The target is a dCTP deaminase from an unclassified Diapherotrites archaeon, and the sequence shown may be just one domain of the protein.

Target sequence: MAVLSDRDLKKAIKEKDLEVSGIKMEEIFCSSIDLYLGNKFRVFKNSEISHIDVSKGVPENFTELIEIEDGKKFVVHPRELILAVTKEFIKIPNHLAGRLDGRSSLGRIGLLVHSTASAFDPGFEGNPTLEISNISKIPIIIRPGIKIARLTLDTLTSECDTPYSKKQGAKYFGNTGPENSKIEKD

The binder is a helical miniprotein of 70 residues.

Starting binder: MKKLTPEQEKARKEDWKKFKAFVKVDDPDVSEERLEALGDEFFTKVYPKAWEEDVEYEIGKYLRQLQLNQ

Predicted structure:
Amino acid sequence: MAVLSDRDLKKAIKEKDLEVSGIKMEEIFCSSIDLYLGNKFRVFKNSEISHIDVSKGVPENFTELIEIEDGKKFVVHPRELILAVTKEFIKIPNHLAGRLDGRSSLGRIGLLVHSTASAFDPGFEGNPTLEISNISKIPIIIRPGIKIARLTLDTLTSECDTPYSKKQGAKYFGNTGPENSKIEKD
Amino acid sequence: MKKLTPEQEKARKEDWKKFKAFVKVDDPDVSEERLEALGDEFFTKVYPKAWEEDVEYEIGKYLRQLQLNQ
Repeated sequence: MAVLSDRDLKKAIKEKDLEVSGIKMEEIFCSSIDLYLGNKFRVFKNSEISHIDVSKGVPENFTELIEIEDGKKFVVHPRELILAVTKEFIKIPNHLAGRLDGRSSLGRIGLLVHSTASAFDPGFEGNPTLEISNISKIPIIIRPGIKIARLTLDTLTSECDTPYSKKQGAKYFGNTGPENSKIEKD
Repeated sequence: MKKLTPEQEKARKEDWKKFKAFVKVDDPDVSEERLEALGDEFFTKVYPKAWEEDVEYEIGKYLRQLQLNQ
């Protein structure tokens, strides 16, 4: 099992084995692909509920979608969690698994960017969902189109028998925007 | 209305400064009149005890809710 180098990543994209929408070859270097922040966000309406029982799920209005025009800002307030997506739509072939990591330069100012599906299964397609937390005591301004994360791809020792698109309970397959939690479908 | 101790008045004064700064991050063009009205609402209805911890979180929560109610 090995991480694809920039050479391998470029080849996979050119051969349409790996799809990353709108990607430019100069965004691929070393062993990763730089991904950019999309314009769709979900914020939480925490003041209207007192708790979440994970066995019962969340109400449909637990979050609200906010769409930002190009060039506009989105403010992540102190200790706020938001959901966002990458600008890029990705499609991972059945012989690769993906990983998505936040940027250290953002982490150093207290903006933590995580994707809990940090191991994107073979066969995944969609705009990766980002869980973004401002753990600092000051507002942090972000804008659609900034570099937000890095995608790396690993080879599998054999092709996946049950790719994500065929997995029972593939809750987030094909999503282009950030979705509410579907914990109740476990 | 309770009289504030000198320490409580200092804390409320600092919280007002933070509130105004945070509002201006969200809305750089906010008028002084609207800024004062928002602060009056926040400190009388949402966060009446200016000496409590975590004011930064409470300001951010208020401003997000304000955004969503529009």

The site spans strands and loops of the target. It offers nonpolar side chains (V43, V75, P139, I141) and a stretch running through H77, P78, R79 and E80, with K73 and K137 at the margins. The binder meets it with helices 1 and 3. All structures and outcomes here are computed, and none has been checked by experiment. Each mutant is built on the baseline, the best design up to that point.

## Mutant 1: G60A and R64Y

The grip of the G60A, R64Y mutant on the target is predicted to be far looser than before. Both positions lie in binder helix 3. In the baseline, the G60 backbone hydrogen-bonds to target H77. Binder R64 rests against target V43, F74 and H77, hydrogen-bonds to the V75 backbone and forms a salt bridge with E80. The mutant has no reliable placement. Tyrosine cannot supply that salt bridge, and alanine may crowd H77, but either could be responsible.

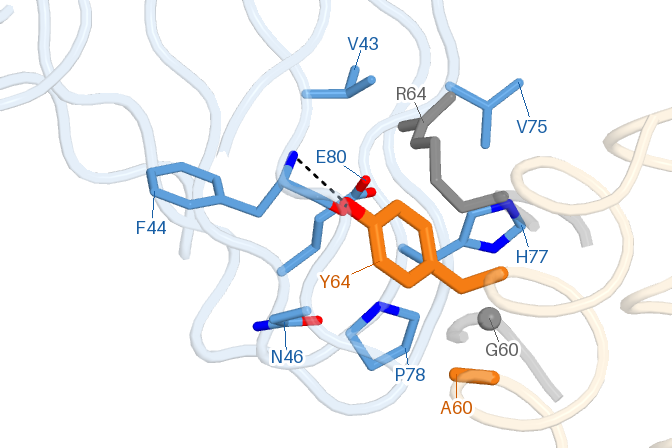
R64Y and G60A near target V43, V75, H77 and E80, with old side chains in gray, new ones in orange and target residues in blue. Each close-up shows one of several predicted models, with close polar atoms joined by dashes; only those that persist from model to model count as bonds in the text.

## Mutant 2: A37E

Predicted binding with A37E holds about level. The position is in binder helix 2, where neither alanine nor glutamate keeps contact with the target. The added charge seems to have little effect there, and the baseline stays.

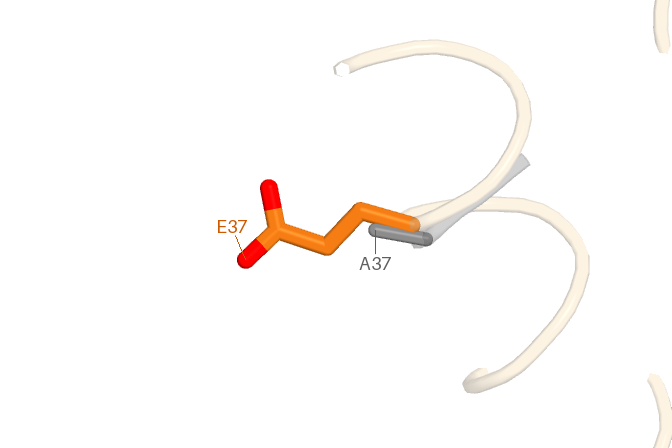
A37E, with no target residue close enough to be drawn.

## Mutant 3: G60E and L63Q

In terms of modelled binding, G60E with L63Q is a large step backward from the baseline. The model can no longer dock the binder with confidence. Glycine lets helix 3 come close enough for its backbone to bond to target H77, and a glutamate may obstruct that approach. Binder L63 only grazes H77, though its change to a polar residue could also contribute.

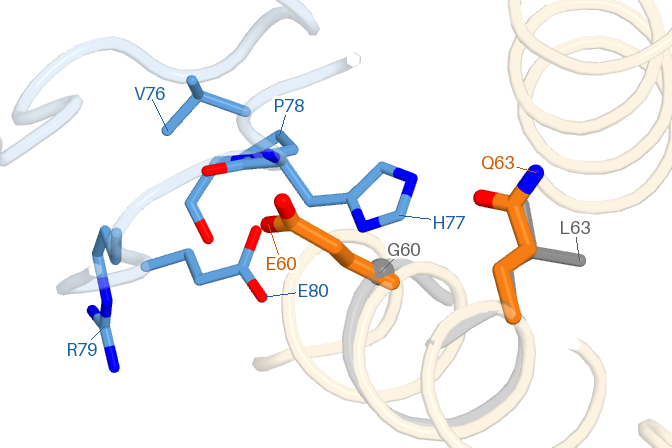
G60E and L63Q, laid onto the earlier design's pose near target H77, P78 and E80.

## Mutant 4: D26S and D54E

Following D26S and D54E, the binder is expected to bind much more weakly. In the baseline, helix 1 residue D26 hydrogen-bonds to target H77 and, through a backbone bond, to K73, while D54 in helix 3 forms a salt bridge with target R79. Serine drops a charge, and glutamate holds one farther from the helix. No dependable pose emerges to show which matters.

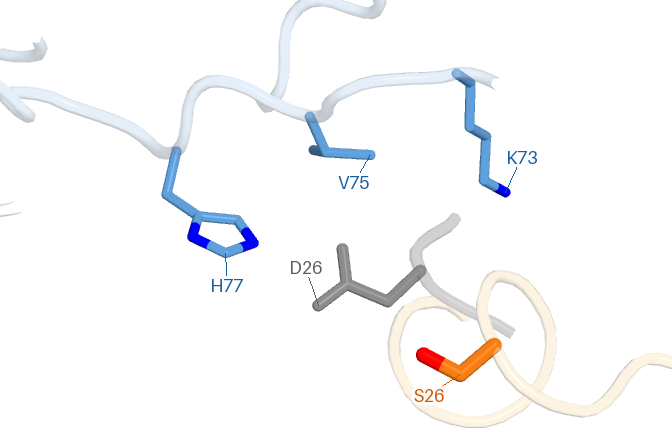
D26S, laid onto the earlier design's pose beside target K73, V75 and H77.

## Mutant 5: D26M and E56N

Per the model, D26M with E56N probably impairs recognition of the target severely. Binder E56, in helix 3, normally lies against target P78 and K137. The pair removes negative charge beside both K73 and K137 of the target, and the binder's placement becomes uncertain. Lost charge complementarity is plausible, but the effect cannot be divided between the mutations.

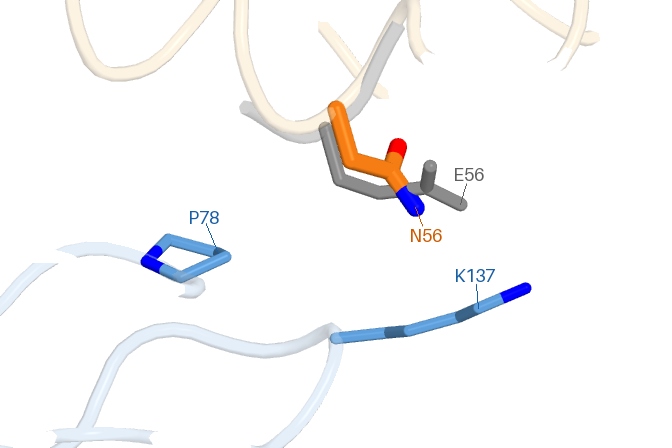
E56N, laid onto the earlier design's pose beside target P78 and K137.

## Mutant 6: E56K

E56K is expected to weaken binding greatly. This mutation alone is enough to leave the model without a trustworthy pose. Lysine could offer a similar stretch of carbon to target P78, but it puts a positive charge beside K137, with R79 nearby. The likely lesson is that this patch prefers an acidic partner.

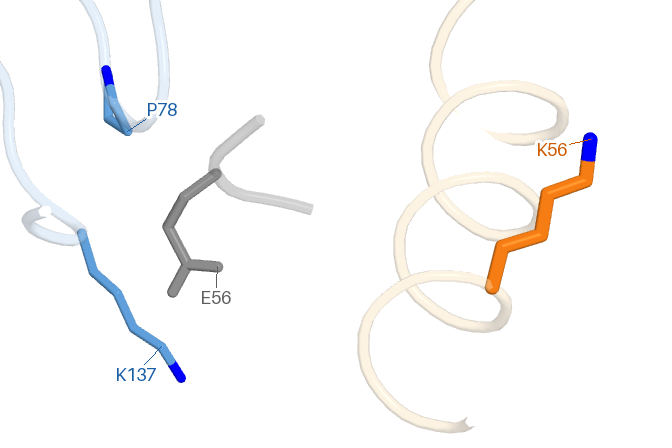
E56K, laid onto the earlier design's pose beside target P78 and K137.

## Mutant 7: E56Y and L68V

The E56Y, L68V mutant's computed grip is looser than the baseline's. Tyrosine removes the acid beside target K137. Near the end of binder helix 3, L68 sits against target V43 and E64, and valine is both shorter and less suited to a helix. Either could hurt, and the pose is too uncertain to say more.

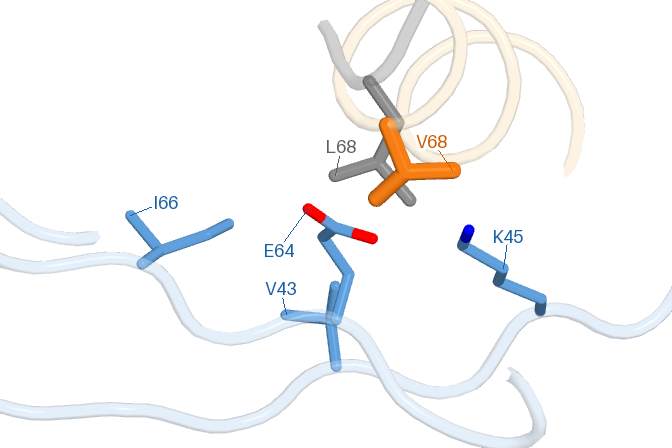
L68V near target V43, K45, E64 and I66.

## Mutant 8: G60K and L63I

Predicted binding with G60K and L63I worsens sharply, and no convincing pose is found. Isoleucine keeps binder position 63 nonpolar, while lysine adds a long side chain where the backbone meets target H77. Small, acidic and basic replacements for G60 have now all accompanied large losses. That suggests a lack of room, although each came with another mutation.

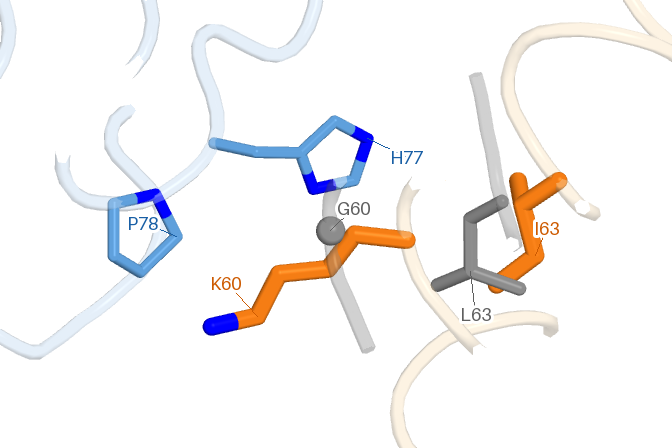
G60K and L63I near target H77 and P78.

## Mutant 9: W16K and P28E

In terms of predicted binding, W16K with P28E is an improvement, and this mutant becomes the baseline. Binder position 16, in helix 1, has no lasting target contact before or after. Loop position 28 only brushes target K73 as either residue, and the backbone bond between binder D26 and K73 disappears. The contacts do not explain the gain. An acid near K73 might help, as might replacing a bulky tryptophan.

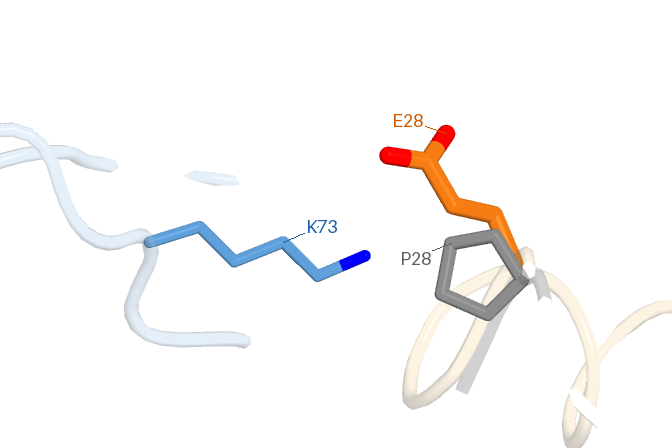
P28E beside target K73.

## Mutant 10: W51S

Following W51S, the binder binds more strongly in the model, and the mutation is carried forward. Position 51 is in the binder loop just before helix 3, and neither residue holds a contact with the target. The benefit is presumably indirect: serine often caps the start of a helix, which could steady the one carrying E56, G60 and R64.

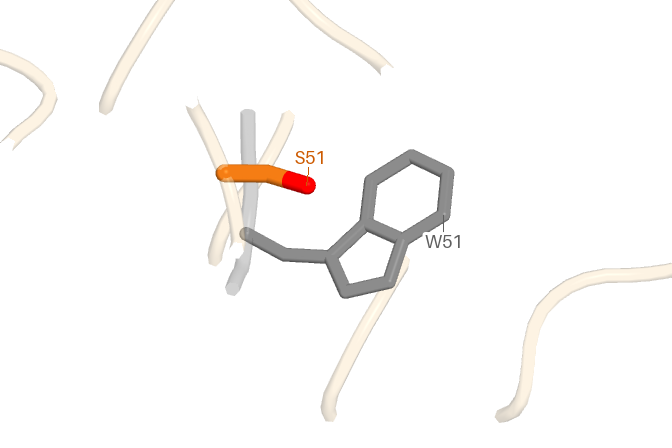
W51S, with no target residue near enough to appear.

## Mutant 11: D26A

Per the model, D26A probably leaves recognition of the target intact. In this baseline, binder D26 makes only glancing contact with target K73, V75 and H77, and alanine still skims K73 and V75. The aspartate therefore looks dispensable here, which cautions against blaming it alone for the earlier paired losses. The baseline keeps D26.

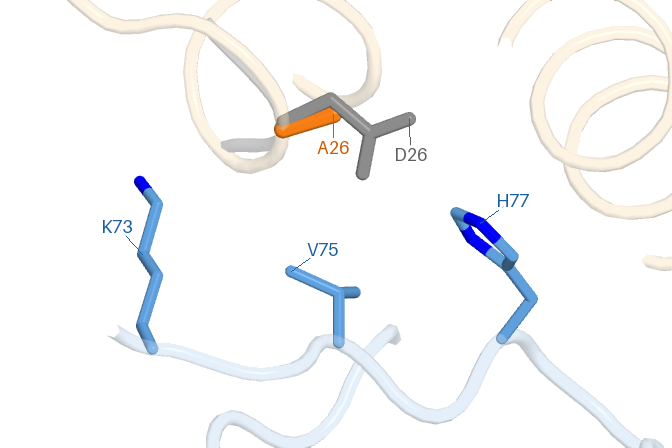
D26A near target K73, V75 and H77.

## Mutant 12: L63N and Q67A

L63N with Q67A is expected to weaken binding. Binder L63 now sits firmly against target H77, whereas the shorter, polar asparagine hardly reaches it. Farther along helix 3, alanine gives up the faint contact of Q67 with target I66. Binder Y57 gains packing against target R79, but this apparently does not offset the thinner coverage.

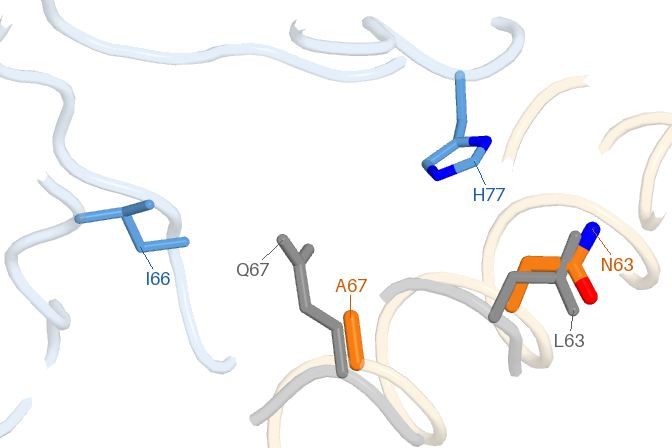
L63N and Q67A near target H77 and I66.

## Mutant 13: D26H and L68F

The D26H, L68F mutant's modelled grip is looser than before, although both residues make more contact. Binder H26 hydrogen-bonds to and leans on target H77, which the aspartate only grazed. Binder F68 keeps leucine's contacts with target V43 and E64 and extends to F44 and K45. The contacts do not account for the loss, though the larger rings may fit awkwardly.

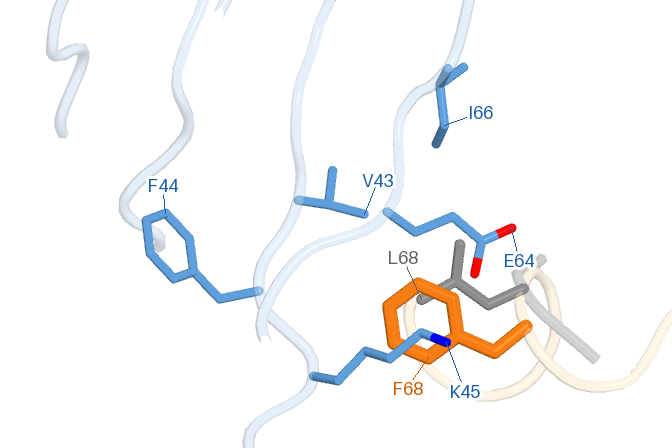
L68F near target V43, F44, K45 and E64.

## Mutant 14: E56D and R64K

Computed binding with E56D and R64K worsens, even though both charges are conserved. Binder D56 stays against target P78 and K137 and adds a salt bridge to R79, which binder Y57 also moves against. Binder K64 keeps the V43 contact, the V75 backbone bond and the E80 salt bridge, but packs against target E80 instead of H77. Losing arginine's flat guanidinium group beside H77 may be the cost, though the shorter acid could share the blame.

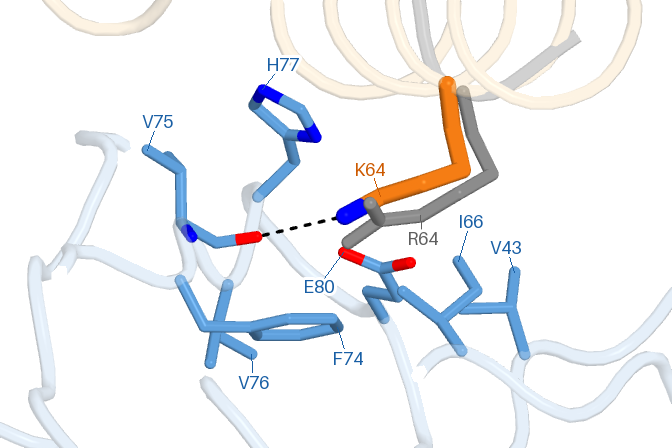
R64K near target V43, V75, H77 and E80.

## Mutant 15: E52P and Y57E

In terms of predicted binding, E52P with Y57E is an improvement over the baseline, and both mutations are kept. Binder Y57 only skims target N46, P78 and R79, while E57 settles against R79. An acid suits that positive neighbor, although no salt bridge is seen. Binder position 52 stays clear of the target and begins helix 3, where proline is well tolerated and may add rigidity. Either mutation could supply the gain.

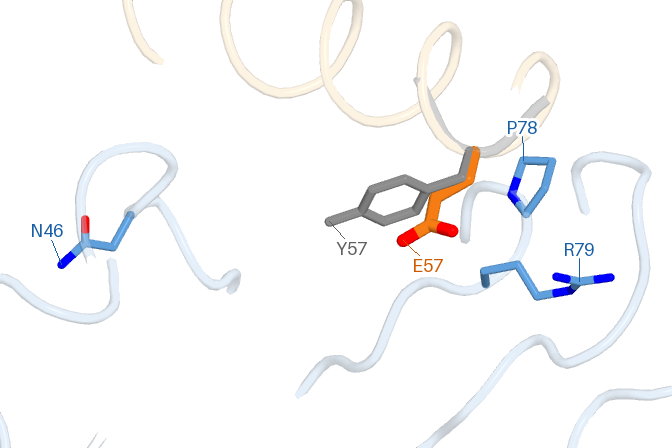
Y57E near target N46, P78 and R79.

## What the target wants

Mutant 15 is the best design overall, carrying W16K, P28E, W51S, E52P and Y57E. Its interface is modelled with confidence, and it is predicted to bind far better than the starting binder.

Final binder: MKKLTPEQEKARKEDKKKFKAFVKVDDEDVSEERLEALGDEFFTKVYPKASPEDVEEEIGKYLRQLQLNQ

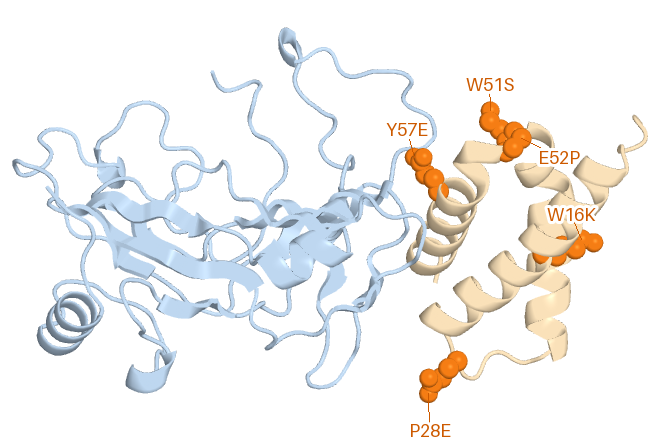
The final complex, with the target in pale blue, the binder in pale orange and side chains that differ from the start as orange spheres.

The predictions favor keeping helix 3 close against the target's H77 to E80 stretch. That means glycine at binder position 60 for the backbone bond to H77, and arginine at 64 to reach V43, H77, the V75 backbone and E80. Glutamates at 56 and 57 suit target K137 and R79, and leucines at 63 and 68 are preferred near H77 and V43. Of these, only position 56 was changed on its own.

In binder helix 1, F22 covers target P78 and P139, while V25 covers V75, P139 and I141 and makes a backbone bond to K73. Both look suited to this nonpolar surface, though neither was varied. Binder D26 hydrogen-bonds to H77 in the final model, but alanine was tolerated there.

The predictions argue most clearly against a positive charge at binder position 56, and more tentatively against any side chain at 60, replacing R64, or adding bulk merely to gain contact. They also reward changes outside the interface, such as serine just before helix 3, that may help hold the contact residues in place.